# Substitutions in a minibinder against a phage portal protein

The target is a phage portal protein: MSDIKNMSLNGFFKSNAKSLPDVKVVVSERFTNEDGTPIEWVLHPISTKKVEEITKRNTKTTIKNGKKESVVNEENLNAELLEAVVLYPSLNDADLQDSYGVSSANELLSVMLYPGETQVLTNALQEVMAGTKANDIDELKN

The starting minibinder: PSPKRIFRRRLRRIKRMARNGEISPDEAERLILIAPAFFVVASGQPGGEFRYNPDLNADDAADAADDDDDQ

Backbone model:
Amino acid sequence: MSDIKNMSLNGFFKSNAKSLPDVKVVVSERFTNEDGTPIEWVLHPISTKKVEEITKRNTKTTIKNGKKESVVNEENLNAELLEAVVLYPSLNDADLQDSYGVSSANELLSVMLYPGETQVLTNALQEVMAGTKANDIDELKN
Amino acid sequence: PSPKRIFRRRLRRIKRMARNGEISPDEAERLILIAPAFFVVASGQPGGEFRYNPDLNADDAADAADDDDDQ
């Protein structure tokens, strides 16, 4: 067996480690490329640290009836996760937002998408998140 | 079981692991912190507010623990 202390770390350095693959999905046939084909949205995996930052930002902790209570705004948390993982289209593009008369990524998705399209995008978000979630689940199992 | 019920069961397990010394308090706090993101995504129709007790030492289960105490 090799001595763990002598094993190279080269594959772990940020410049050498490969990123997880993007998730590509046709959210709706309403959005088409110039050649008429449906546009694929691109969702980019995010780090555990990014998930922590987004979740913390959308959680308020207070004292209620003498006990600590954390309250998560579910809609805002989901919206910020989508904003962070959707690489294409850029949901923060000002011209895109202006075309729908909104000023934020969350507002953009709410006016741009019909409910079924929102569900397709939500399912893709679940796929992006599953890799990190699967590891956590295995560590907690007996 | 609903996504909220699964989350609360996971929350109790994480707190128990911290009390038993199986994980550090810092690791338990991180696991608790990120768990809502996975629950919200899994619920499929996010909306409203999700509430829980984050204190590792709290008997958080007055509301959650009475779910199956019928014996």

All structures and changes in binding described here are computed, by a model that rates predicted interfaces, rather than measured.

## The binder's strand and its neighbours

What happens when P54S replaces the proline in the loop after the binder's strand?

Prediction: The mutant is about level by the score, so the starting design stays. P54 rests against target K68, E69 and S70. Serine instead makes a backbone hydrogen bond with K68 and a hydrogen bond to S70. Elsewhere, binder K4 and E29 gain salt bridges to target E74 and K68, so polar contacts may offset the lost packing.

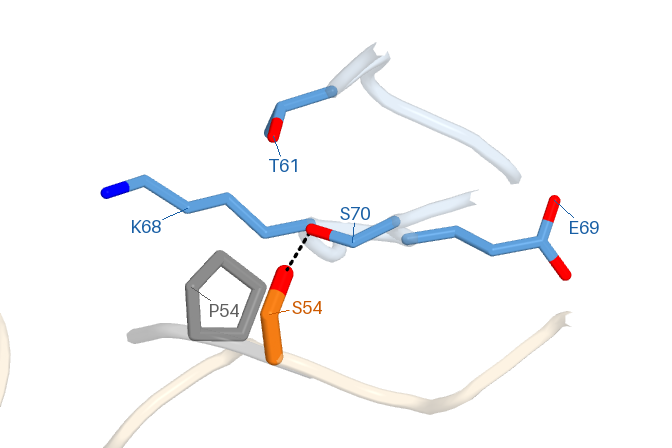
P54S with target T61, K68, E69 and S70; the old side chain is gray, the new one orange and the target's residues blue. These views use one predicted model apiece and draw its polar contacts as dashes; some don't hold up in repeat predictions, and the text doesn't count them.

How does the design fare with M17V in its first helix and F50D in its strand?

Prediction: It is a poorer predicted binder, and neither substitution is kept. V17 gains contact with target I137. D50 retains the backbone hydrogen bond with target V72 but loses phenylalanine's packing there, and brings a negative charge close to target E74. Repulsion is a plausible cause, though the substitutions are not tested separately.

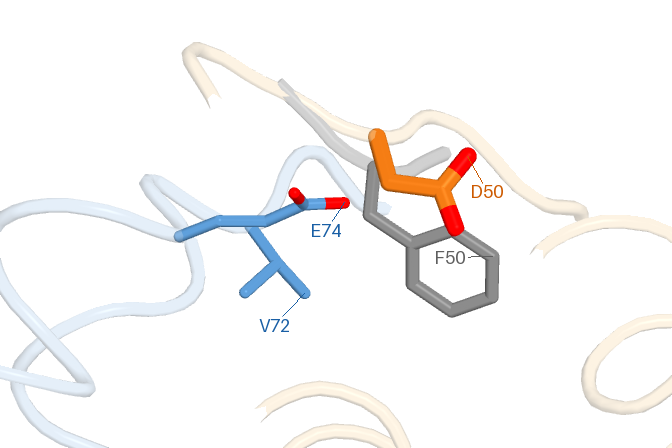
F50D beside target V72 and E74.

What does D55I do in the loop beyond the strand?

Prediction: This mutant is far inferior by the score and is dropped. D55 has no lasting target contact, whereas isoleucine lies against target K68, and binder K4 gains a salt bridge with target E74. These gains do not explain the decline.

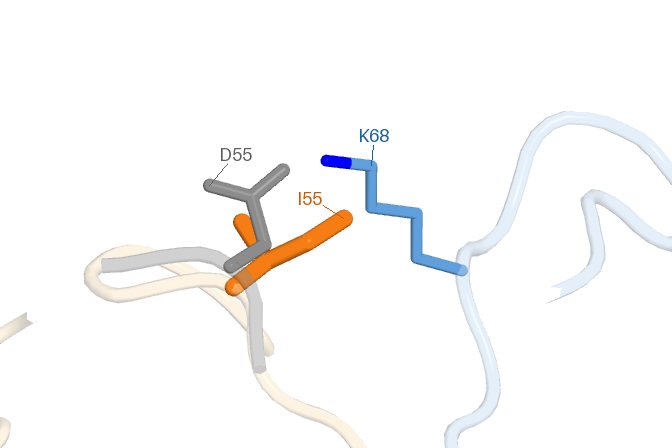
D55I beside target K68.

What follows from combining I34R, in the second helix, with F50L?

Prediction: The result is a far poorer predicted binder, so the starting design remains. Beforehand, I34 packs against target V51 and E52, and F50 against target V72 and E74. Afterwards, the binder cannot be placed reliably. A long, charged arginine may fit badly beside V51, but this pair alone cannot show which substitution is responsible.

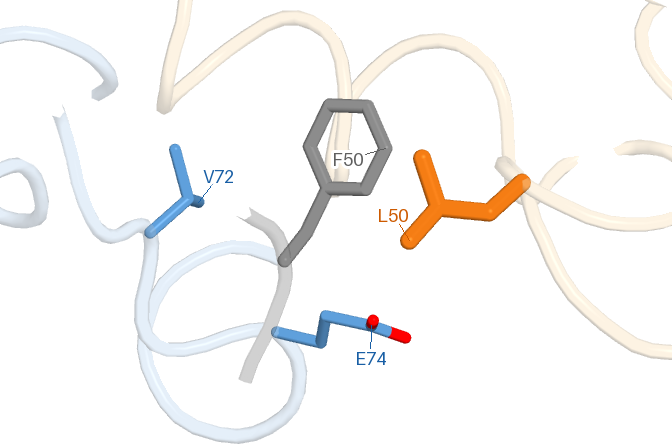
F50L overlaid on the earlier design's pose, with target V72 and E74.

## Around target V72 and E74

How does S43K, in the binder's second helix, compare with the starting design?

Prediction: The mutant is a better predicted binder and becomes the best design so far. Serine makes no consistent contact, while the longer, positive lysine forms a salt bridge with target E74, the likely source of the gain. Binder P46 also picks up contact with target E75.

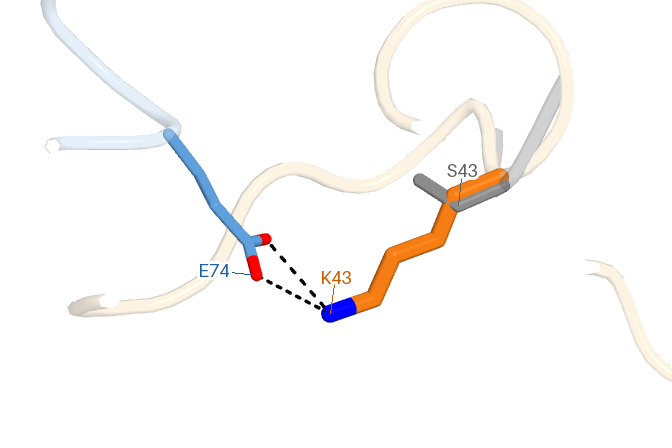
S43K beside target E74.

With K43 in place, what does F50L do alone?

Prediction: It makes the design superior by the score and is carried forward. Leucine keeps the backbone hydrogen bond with target V72 but gives up the ring's packing against V72 and E74. Binder F39 now meets target E74, and binder R10 is no longer near the like charge of target K133. A smaller, uncharged side chain may let the interface settle differently. Suspicion for the earlier pair shifts toward I34R, although that mutant lacks K43.

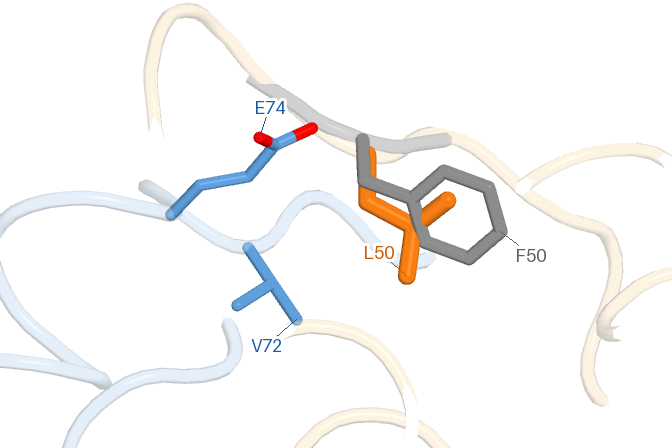
F50L with target V72 and E74.

## The loops and outlying positions

What does P54S do in a binder carrying K43 and L50?

Prediction: Here it gives a far poorer predicted binder and is discarded. Proline lies along target K68, E69 and S70, but with serine the model finds no dependable arrangement of the complex. Proline's rigid ring may matter more in this sequence than in the starting one, which tolerates the same substitution.

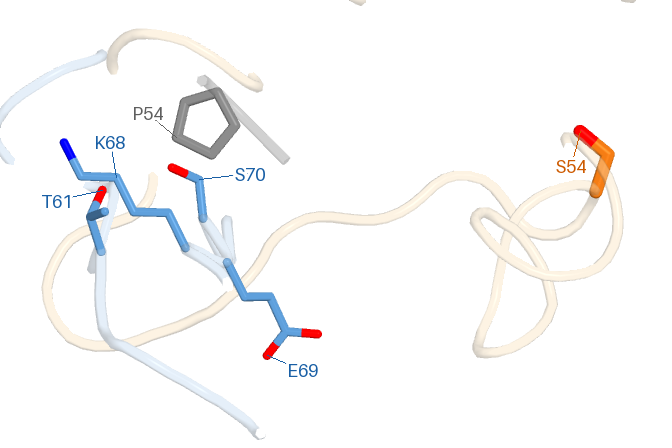
P54S overlaid on the earlier design's pose, with target T61, K68, E69 and S70.

What is the effect of R5Q, early in the first helix?

Prediction: Predicted binding is essentially unchanged, and R5 stays. Neither arginine nor glutamine holds a contact with the target, which probably explains why removing this charge matters so little.

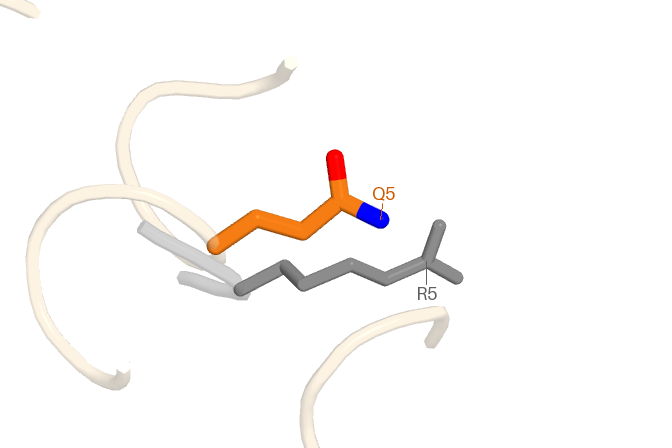
R5Q, with no target residue near enough to draw.

And if R5Q and P54S are made together?

Prediction: By the score, the pair is far inferior, and it is set aside. Q5 still makes no steady contact, while S54 only grazes target K68. The binder shifts, gaining a salt bridge from its E29 to target K68 but losing the one from its R51 to target E69. The single mutants point to P54S as the cause.

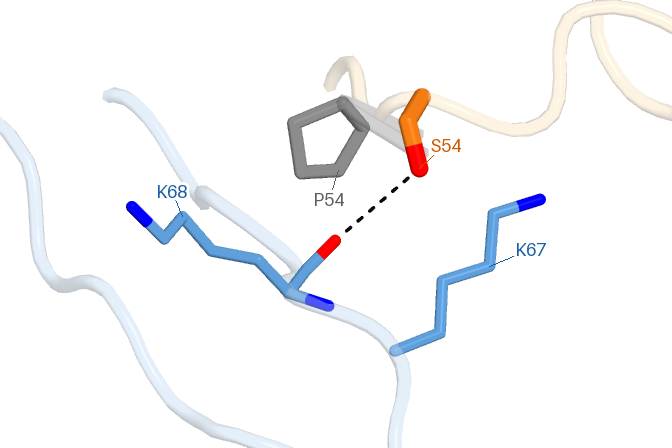
P54S with target K67 and K68, the old binder overlaid on the new pose.

How does G47S fare in the loop leading into the strand?

Prediction: The mutant is a comparable predicted binder and is not adopted. Both residues hydrogen-bond to target E74 through the backbone, an interaction that needs no particular side chain. Binder R10 again approaches the positive target K133, with no evident net cost.

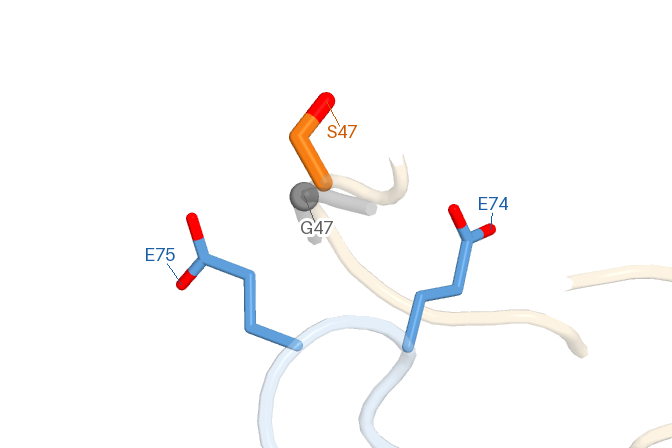
G47S beside target E74 and E75.

What comes of pairing E29D, in the second helix, with P54S?

Prediction: This is a far poorer predicted binder, and both substitutions are left behind. Position 29 has no stable contact before or after. Serine loses all of proline's packing along target K68 to S70, and the binder changes position. Given its effect alone in this design, P54S is the likelier cause.

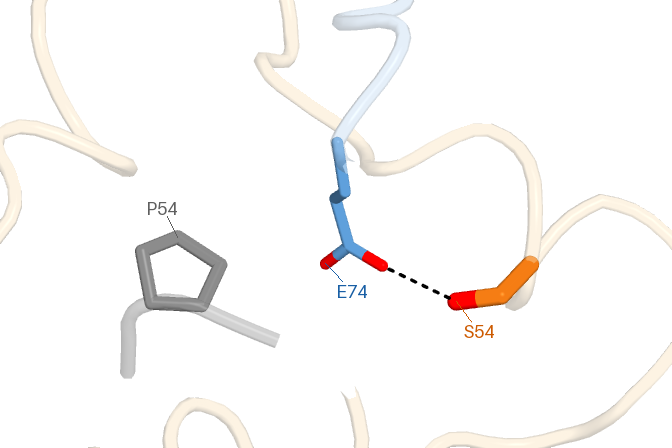
P54S with target E74, the old binder overlaid on the new pose.

What does A62E do in the binder's acidic tail?

Prediction: The mutant roughly ties by the score, so A62 remains. Alanine has no regular partner, while glutamate forms a salt bridge with target K67. A charge pair on a presumably mobile loop may barely repay the cost of ordering it and displacing water.

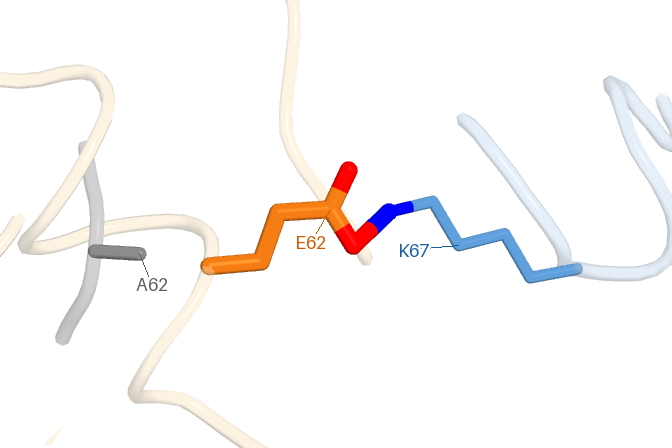
A62E beside target K67.

What if G47S is joined by D69A, near the end of that tail?

Prediction: Predicted binding stays about the same, and neither is retained. S47 preserves the backbone hydrogen bond to target E74, and binder position 69 has no steady contact as either residue, so the interface appears little altered.

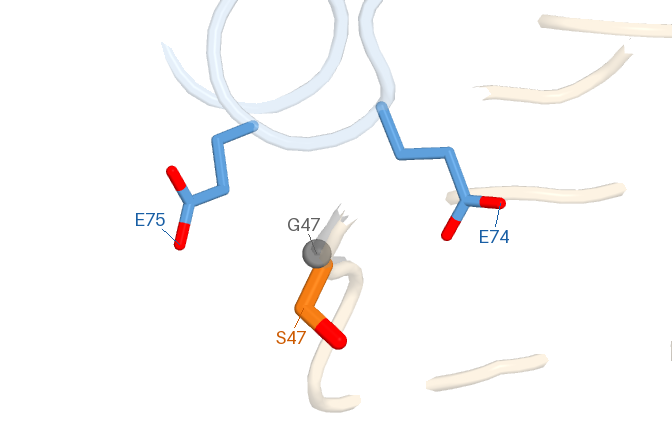
G47S with target E74 and E75.

## The helices and the strand's side chains

How do P36V and F38L together affect the second helix's fit?

Prediction: The mutant is superior by the score and becomes the best design so far. V36 keeps proline's contacts with target T55 and V72, and L38 keeps phenylalanine's with target M129. The gains lie nearby: binder R30, L33 and I34 add packing against target E52, T55 and T48, respectively. Removing a proline may relax the helix, or the smaller leucine may let it sit closer; neither substitution can be credited alone.

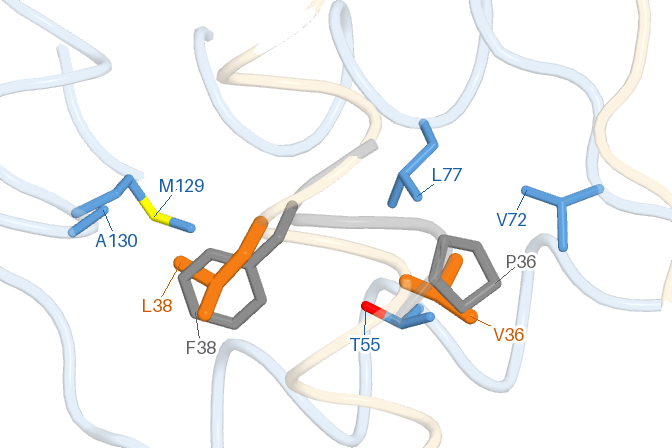
P36V and F38L with target T55, V72, L77, M129 and A130.

On that design, what is the result of R13A in the first helix with F39Y in the second?

Prediction: It is an equivalent predicted binder, and the pair is not kept. Alanine trades arginine's hydrogen bond to the backbone of target D138 for packing against target L140. Tyrosine only brushes target E74, where phenylalanine sits snugly. These changes may be minor or may cancel.

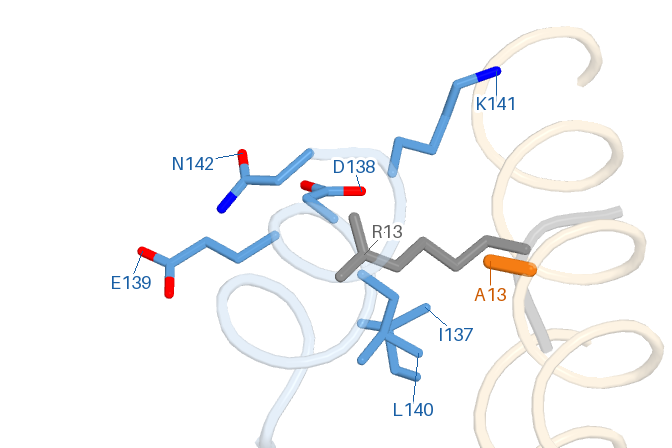
R13A with target I137, D138, E139, L140, K141 and N142.

What happens with R9I, also in the first helix?

Prediction: By the score, little changes, and R9 stays. Arginine makes only glancing contact with target D138 and isoleucine has no steady partner, so there seems to be little to lose.

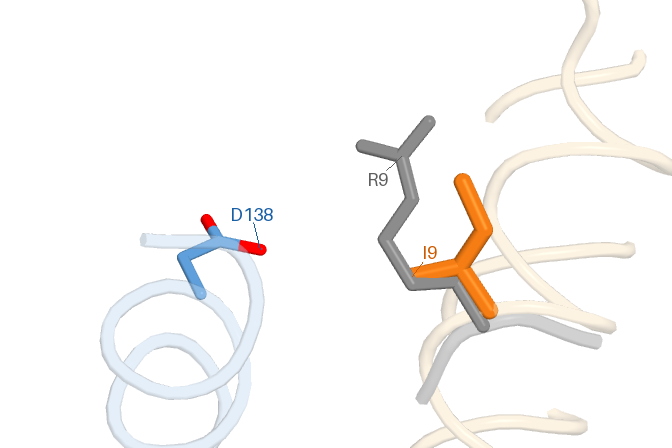
R9I beside target D138.

How does the binder respond to E49Y in its strand?

Prediction: The mutant is neither a better nor a poorer predicted binder, so E49 remains. Tyrosine keeps glutamate's contact with target V71 and adds packing and a hydrogen bond to target N73. The contacts do not explain why these additions bring no gain.

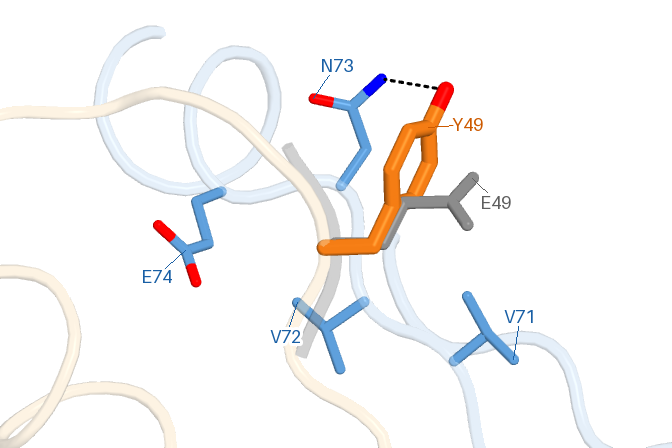
E49Y with target V71, V72, N73 and E74.

What does I14W do in the first helix?

Prediction: The mutant is on a par by the score and is not taken forward. Isoleucine just reaches target I137, whereas tryptophan finds no lasting contact despite its size. Binder F39 also loses its packing against target E74, suggesting that this contact is dispensable.

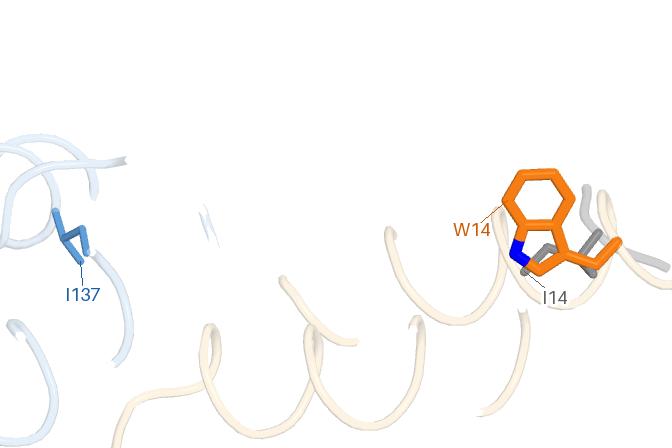
I14W beside target I137.

## The whole interface

The best design overall carries P36V, F38L, S43K and F50L. It is a far better predicted binder than the start, with a confidently modelled interface.

Its sequence: PSPKRIFRRRLRRIKRMARNGEISPDEAERLILIAVALFVVAKGQPGGELRYNPDLNADDAADAADDDDDQ

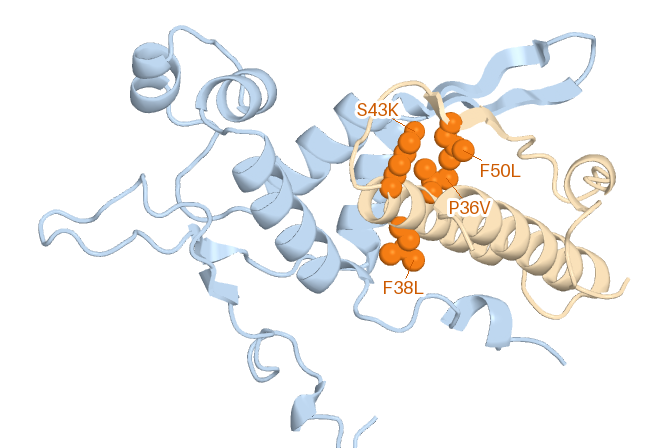
The final complex, with the target pale blue, the binder pale orange and side chains that differ from the start as orange spheres.

The predictions favor a largely aliphatic face on the binder's second helix. L33, I34 and V36 cover the target helix from T48 to K56, V40 meets target E74, L77 and N78, and L38 and V41 together cover target L125, Q126 and M129. They also favor a positive side chain at binder position 43, paired with target E74.

Alongside, binder G48, L50 and Y52 form backbone hydrogen bonds with target E74, V72 and S70, while binder R51 pairs with target E69. With K43 present, leucine is preferred to phenylalanine at position 50, and once both are in place, proline is strongly preferred to serine at 54.

The predictions argue against isoleucine at binder position 55 and, less certainly, an acid at 50 or arginine at 34. Extra contacts from positions 49 and 62, and the substitutions tried in the first helix, bring no evident gain in predicted binding.